Client: My target is an XRE family transcriptional regulator from Streptomyces: MRPKYPKHRLVSPDLLKLLMKRTGTGREVSVRDLADIVGVPHQTIGHLTAGTRIDVDGGLAHRIAAAIGVDDAILWIPVQRAGLMLLGAAADDRTTADPQATVA

My starting nanobody, numbered sequentially along its chain, is: QVQLVESGGGLVQAGGTLKLSCAASGSISGIVIMAWYRQAPGKQRELVASIILDDLIKYADSVKGRFTISKDNAENTLYLRMNSLKPEDTAVYYCKALDIDGRRISHYWGQGTQVTVSS

Computed backbone of the complex, before any changes:
């Protein structure tokens, strides 16, 4: 598996849900609305808001941040070569704890 | 409306320490993110550190282990303690608040404080 962009991990499903209720237009953006805007199945967004699958391709991460109206770095943390580096813990999404993904 | 006032920048020798402050005032109950950004000459502005929902702390890889973000909720002041400073940390540092009180996402910025690290 070779992603076109490095994988990115959502830093907070709670933040994403909160920001979906308060877009730059003042209109709520539903899971289906966001999925349509960024061009993915709605369950992809559903997994992000539920916190069950929170790693996405960097291109999708950018499109989500742009649709919400925030910088990529607010919502996402880069996860360097996630397919090569399976950590038994979620430690690298808390403080960039895994040396290859976040300390490099 | 949110007002952000930064202080604490200056000239410091490599290996040194600085502490930046950002006092927030106004209608601050809707703030969900406070963050430090920096912009070096000729470069794009970058996120340095953020506090999300008064809980989750995130750092840029380039500053992790050297910088500490914190917030004093009684004083509504965001801090950035910068240790082991390097010449590449030289930049204008900006405080940012992201506010959702109302019908839209609002972005507030301070005016910036210069940090210069000499070798």

Consultant: All the structures and binding changes here are computed predictions, not measurements.

Client: For the first round, say whether I100L hurts or helps binding to the target.

Consultant: Neither, by the prediction. The binder's I100, in CDR3, rests against the target's L18 and R22. Leucine keeps both and reaches target L19 as the binder shifts, but trading one similar hydrophobic side chain for another brings no clear gain. The starting design remains the incumbent.

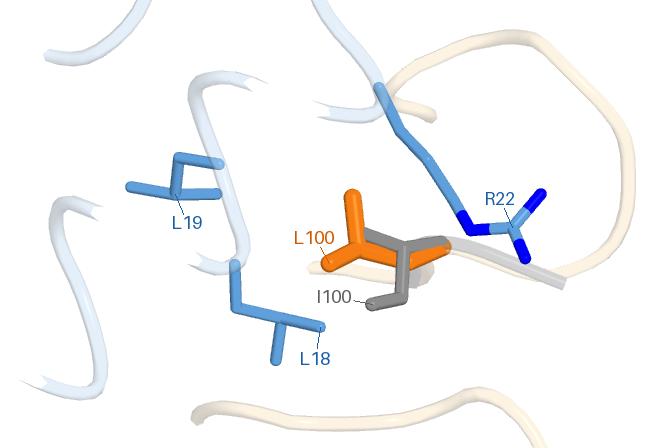
I100L beside target L18, L19 and R22, with the old side chain gray, the new one orange and the target's residues blue. Each close-up shows one of several predicted models, with close polar atoms joined by dashes; the text follows the consensus of the predictions, so the two can differ.

Client: Does I52D do anything to binding at all?

Consultant: Yes, it is predicted to weaken it greatly. The binder's I52, in CDR2, lies against the target's helical L15, and with aspartate there is no reliable model of the complex. Burying a charge against leucine probably costs water contacts that nothing replaces. I52 stays.

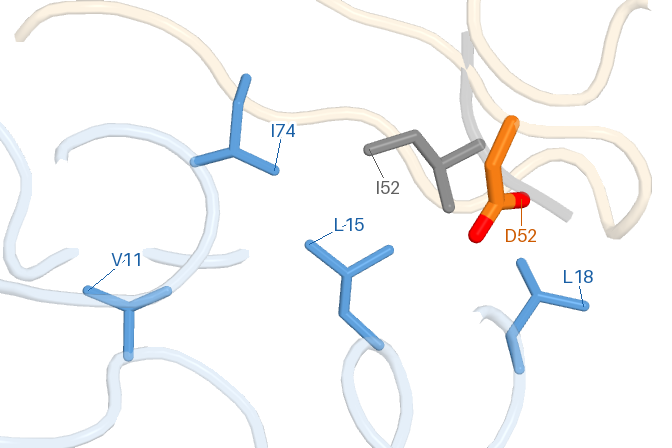
I52D with target V11, L15, L18 and I74.

Client: Which direction does the affinity move with I100E+I105L?

Consultant: Downward, in the prediction. In the incumbent's CDR3, I100 touches target L18 and R22, while I105 touches target L19, R22 and T23. The variant cannot be placed with confidence. A glutamate beside leucine is a plausible culprit, even with arginine nearby, but this round cannot separate the mutations. Neither is kept.

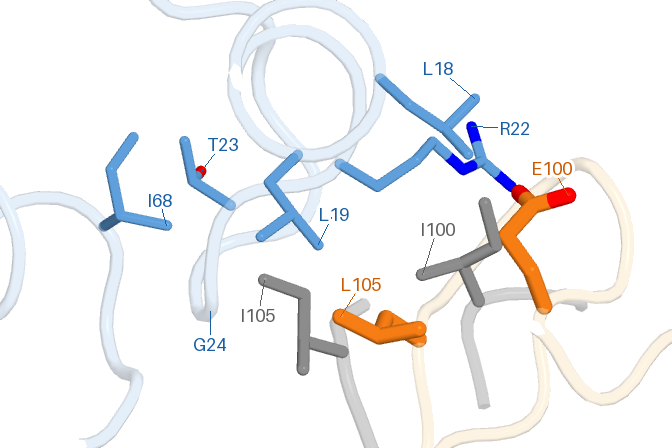
I100E+I105L laid onto the earlier design's pose, with target L18, L19, R22, T23, G24 and I68.

Client: Is the K58V variant predicted to strengthen or weaken binding?

Consultant: Predicted to strengthen it, by a large margin. The binder's K58, in CDR2, hydrogen-bonds to the backbone of target A73 and W76 and leans on target I77. Valine gives all that up and meets target V11 as the binder repositions. A compact nonpolar group may suit this hydrophobic neighborhood better than a long charged one, despite the lost hydrogen bonds. K58V enters the incumbent.

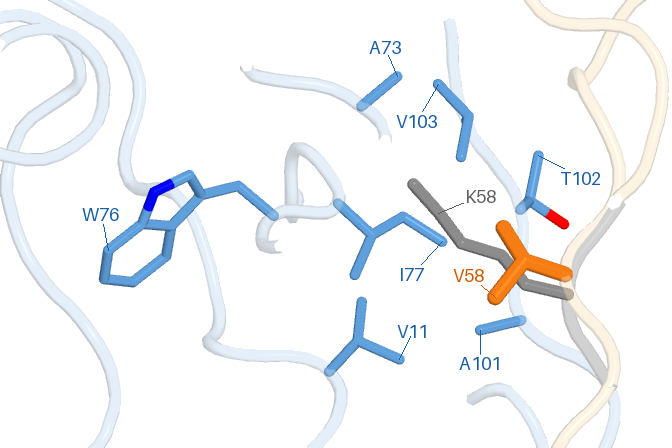
K58V with target V11, A73, W76, I77, A101, T102 and V103.

Client: On that background, tell me if I100L compromises binding.

Consultant: No, predicted binding is intact. Leucine keeps isoleucine's contact with target L18 and its backbone hydrogen bond to target R22, while its side chain exchanges R22 for L19. The binder's L53 also loses touch with target L15. With no net advantage, I100 stays.

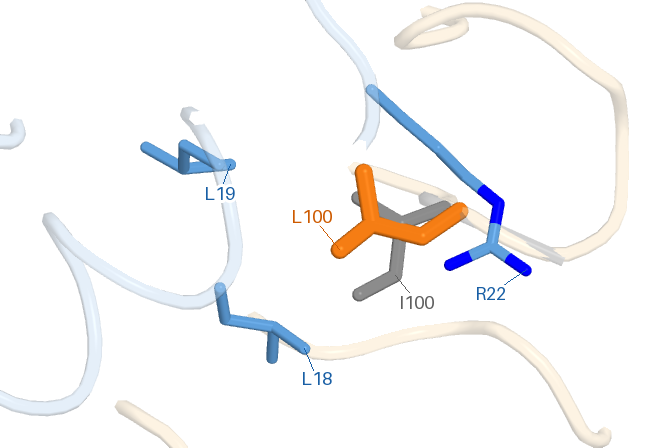
I100L with target L18, L19 and R22.

Client: Is R103E something I'd regret ordering, binding-wise?

Consultant: Not really; predicted binding is about the same. The binder's R103, in CDR3, only grazes the target loop at R22, T23 and G26, and glutamate just brushes R22 and G26. Reversing the charge probably matters little because the side chain is so loosely engaged. The binder's L53 and I100 also slip off target L15 and R22, respectively. The incumbent stands.

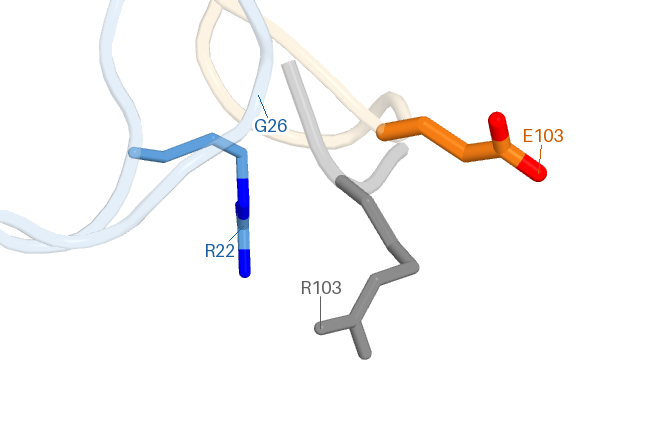
R103E with target R22 and G26.

Client: Say whether L56I+I105H hurts or helps.

Consultant: It hurts predicted binding. In CDR2, isoleucine keeps L56's contact with target V11 and adds S12. In CDR3, histidine retains target L19 and I68, gains T23 and G24, and hydrogen-bonds to the backbone of R22 and G24, but gives up I105's packing against R22 and V70 and its backbone-to-backbone bond with R22.

The binder also moves: its I52 leaves target V11, its L98 reaches target L19, and its R103 forms a salt bridge with target E28. These mixed changes don't clearly explain the decline or assign it to either mutation. Both are dropped.

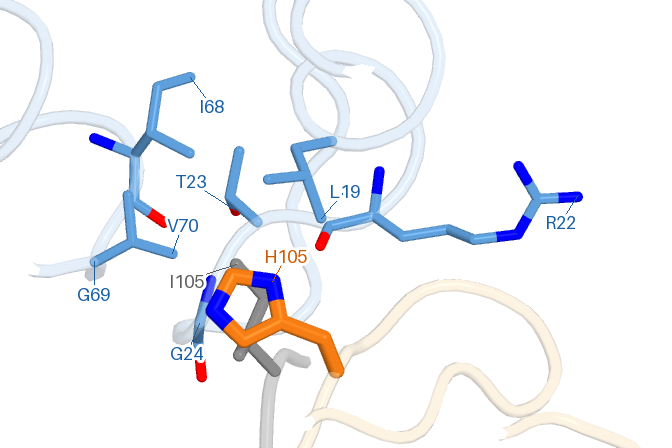
I105H with target L19, R22, T23, G24, I68, G69 and V70.

Client: Does R103I+H107R do anything to binding?

Consultant: Yes, the prediction is much weaker binding, with no dependable bound arrangement. The binder's R103 is peripheral, whereas its H107, also in CDR3, hydrogen-bonds to the backbone of target G69 and sits against V70. Since position 103 tolerates glutamate, I suspect the longer arginine fits poorly at 107, though neither mutation is isolated. The incumbent is unchanged.

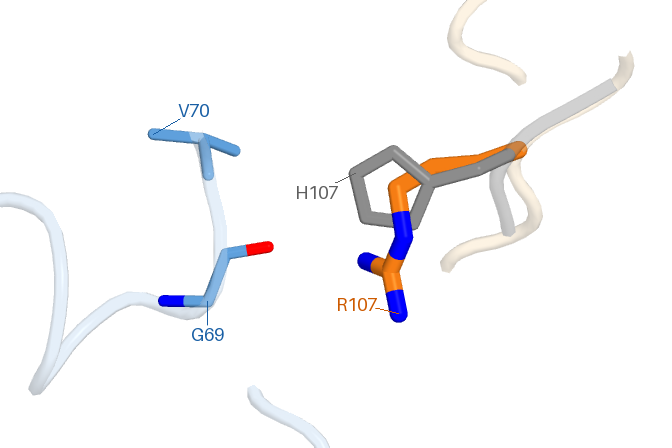
H107R laid onto the earlier design's pose, with target G69 and V70.

Client: Which way does the affinity move with Y59H?

Consultant: Nowhere; the predicted affinity stays put. The binder's Y59, in CDR2, only skims A101 and T102 in the target's tail. Histidine makes no lasting contact, and although the binder shifts, there seems to be little to lose here. Y59 stays.

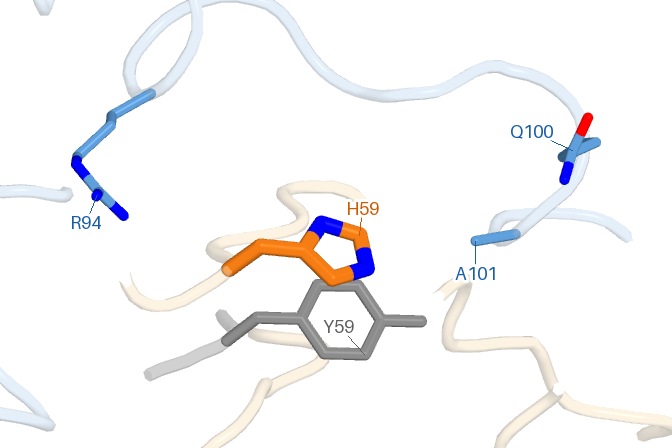
Y59H with target R94, Q100 and A101.

Client: Is I33V predicted to strengthen or weaken binding?

Consultant: Predicted to strengthen it. The binder's I33, in CDR1, sits against L15 and I74, both in target helices, and valine keeps both with one carbon fewer. The binder resettles, bringing its V32 against target L15 and its L98 against target L19. The smaller side chain may let the surrounding hydrophobic surfaces fit more closely. I33V joins K58V in the incumbent.

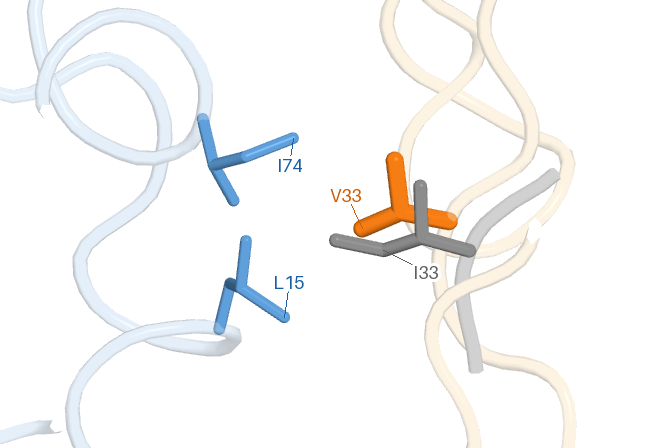
I33V with target L15 and I74.

Client: With V33 in place, tell me if I100L compromises binding.

Consultant: No, it holds steady in the prediction. Leucine preserves the contact with target L18 and the backbone hydrogen bond to R22, and adds packing against target L19 and R22. But the binder shifts and its L98 loses L19, which may offset the gain. I100 is retained.

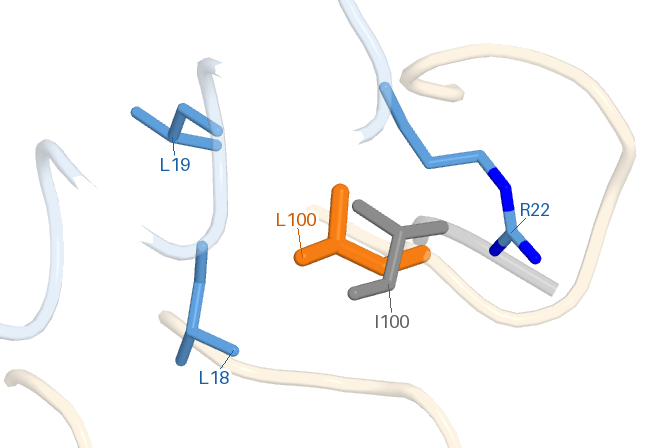
I100L with target L18, L19 and R22.

Client: Would I regret ordering L98N?

Consultant: Probably; predicted binding gets far worse. The binder's L98, in CDR3, nestles against target L19 and V70, and the asparagine variant yields no trustworthy complex. Asparagine is close to leucine in size, but its amide needs hydrogen-bond partners that those side chains cannot supply, which likely explains the loss. L98 stays.

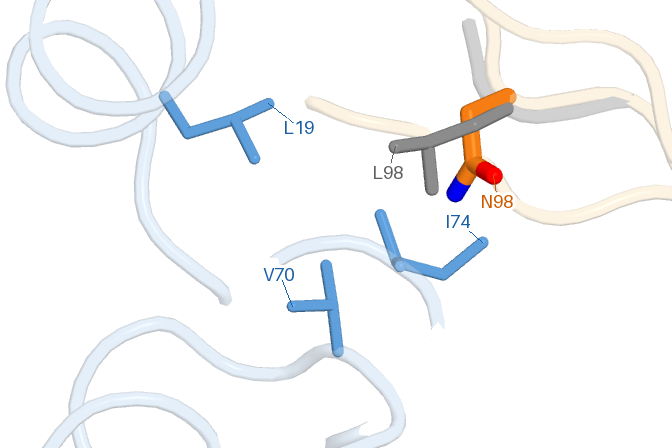
L98N laid onto the earlier design's pose, with target L19, V70 and I74.

Client: Say whether I105L alone hurts or helps.

Consultant: Neither, as modelled. The binder's I105 touches target L19, R22, T23, I68 and V70. Leucine keeps only T23 as the binder shifts, but adds a backbone-to-backbone hydrogen bond with R22 to the existing one with T23. The binder's I100 loses its own bond to R22.

Main-chain pairing may make up for the lost packing. This tolerance also points toward glutamate as the problem in I100E+I105L, although the background differs. The incumbent stands.

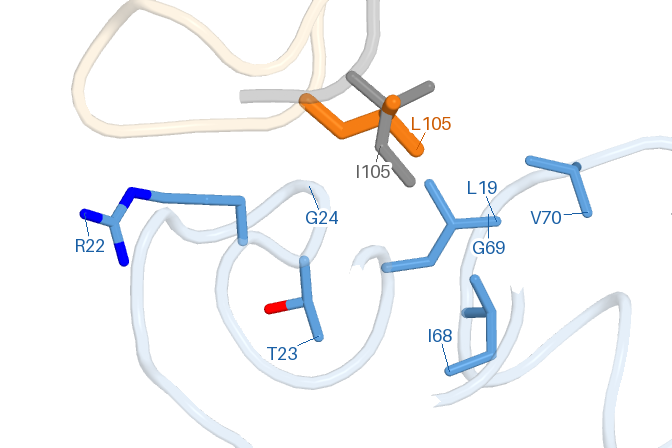
I105L with target L19, R22, T23, G24, I68, G69 and V70.

Client: Does L56I by itself do anything to binding?

Consultant: Not really, it's predicted to be neutral. The binder's side chain moves from target V11 to neighboring S12. In the adjusted complex, the binder's K96 loses its salt bridge with target D71, and its I100 loses the hydrogen bond to target R22. The contacts don't explain why those losses cost so little. L56 stays.

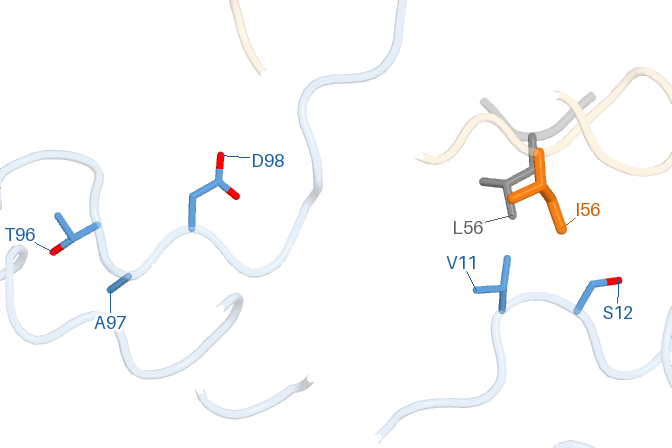
L56I with target V11, S12, T96, A97 and D98.

Client: Which direction does the affinity move with I100L+I105H?

Consultant: The computed affinity stays about level. The binder's L100 touches target L18 and R22 but lacks I100's backbone hydrogen bond. Its H105 trades packing against target R22 for G24 and G69, and hydrogen-bonds to the backbone of R22 and G69, while main-chain pairing moves from T23 to R22. The gains and losses may cancel in the shifted complex. Neither mutation is carried forward.

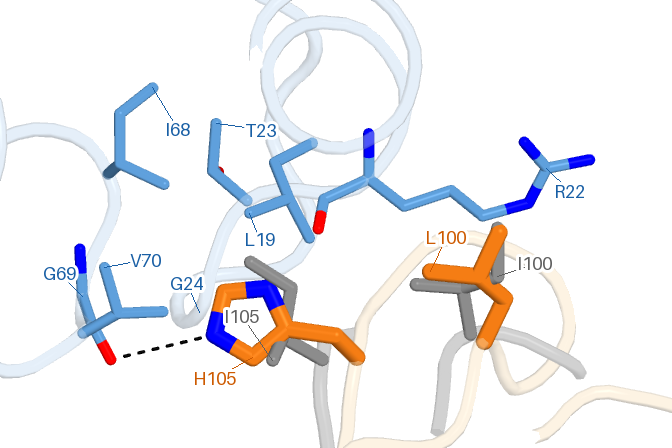
I100L+I105H with target L19, R22, T23, G24, I68, G69 and V70.

Client: Is D55N predicted to strengthen or weaken binding?

Consultant: Neither; predicted binding stays about the same. At this CDR2 position, neither aspartate nor asparagine holds on to the target, so removing the charge presumably matters little, even though the binder moves. D55 stays.

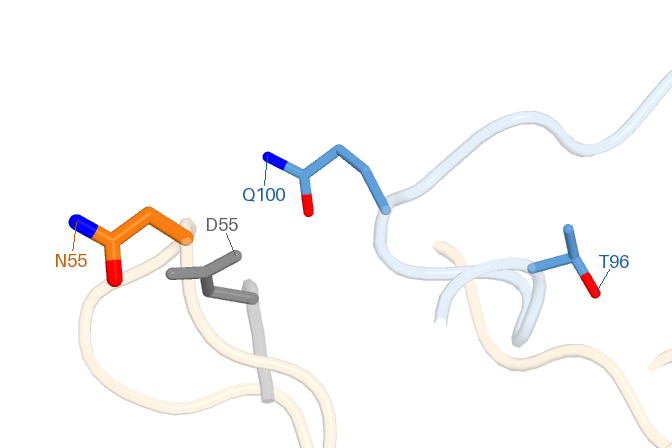
D55N with target T96 and Q100.

Client: Tell me if I105H+S106Y compromises binding.

Consultant: It doesn't; it is predicted to strengthen it. The binder's H105 keeps isoleucine's contacts with target L19, T23, I68 and V70, and trades packing against R22 for G24 and G69. It hydrogen-bonds to the backbone of target R22, G24 and G69, and its main chain pairs with R22 as well as T23. Neither serine nor tyrosine at binder position 106 has a persistent target contact.

As the binder resettles, its R104 reaches target T25 and G26, and its V32 moves from target L15 to L18. Its L53 loses target L18, and its I100 loses the bond to target R22.

Histidine's polar ring seems suited to the exposed loop backbone, but the other pairs containing it bring no predicted gain. Tyrosine may help indirectly by shaping CDR3, so the credit belongs to the pair, and both enter the incumbent.

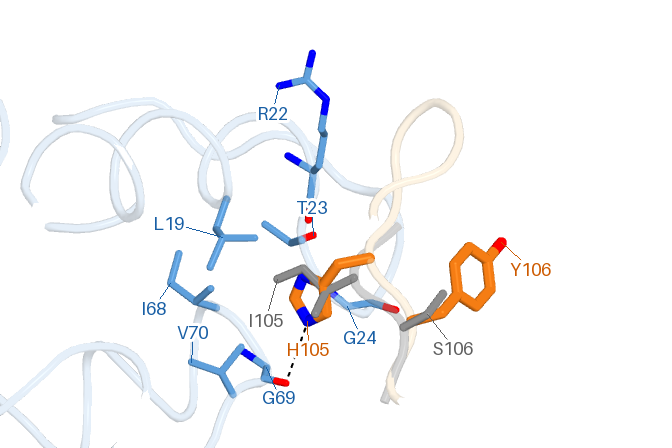
I105H+S106Y with target L19, R22, T23, G24, I68, G69 and V70.

Client: Which design comes out best overall?

Consultant: The one carrying I33V+K58V+I105H+S106Y, which has a confidently modelled interface and is predicted to bind far better than the start: QVQLVESGGGLVQAGGTLKLSCAASGSISGIVVMAWYRQAPGKQRELVASIILDDLIVYADSVKGRFTISKDNAENTLYLRMNSLKPEDTAVYYCKALDIDGRRHYHYWGQGTQVTVSS

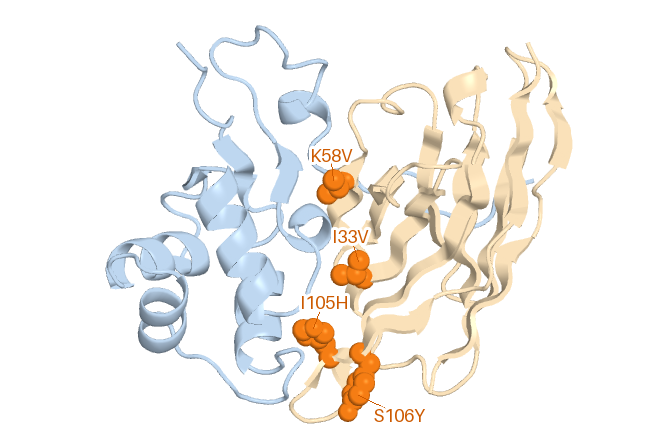
The whole final complex, with the target pale blue, the binder pale orange and the side chains that differ from the start as orange spheres.

Client: What does this target want from a binder?

Consultant: The predictions favor nonpolar side chains over the patch formed by target V11, L15, L18, L19, V70 and I74. On the binder, that means compact valines at 33 and 58, isoleucine at 52, leucine at 98, and either isoleucine or leucine at 100. The binder's V32, L53 and L56 extend that surface, and its framework L47 covers target A73.

Around the patch, the favored design makes polar contacts. The binder's Y37 and K96 engage target D71, its H107 bonds to the backbone of target G69, and its R104 to that of target G24. Its H105, accompanied by Y106, bridges the target's R22 to G24 loop and the I68 to V70 stretch.

The predictions argue against aspartate at binder position 52, asparagine at 98 and a return to lysine at 58. Glutamate at 100 and arginine at 107 are suspect, though each appears only in a pair. The swaps D55N, Y59H and R103E offer little. Above all, the predictions favor a close hydrophobic fit, with polar groups kept where the target offers them a partner.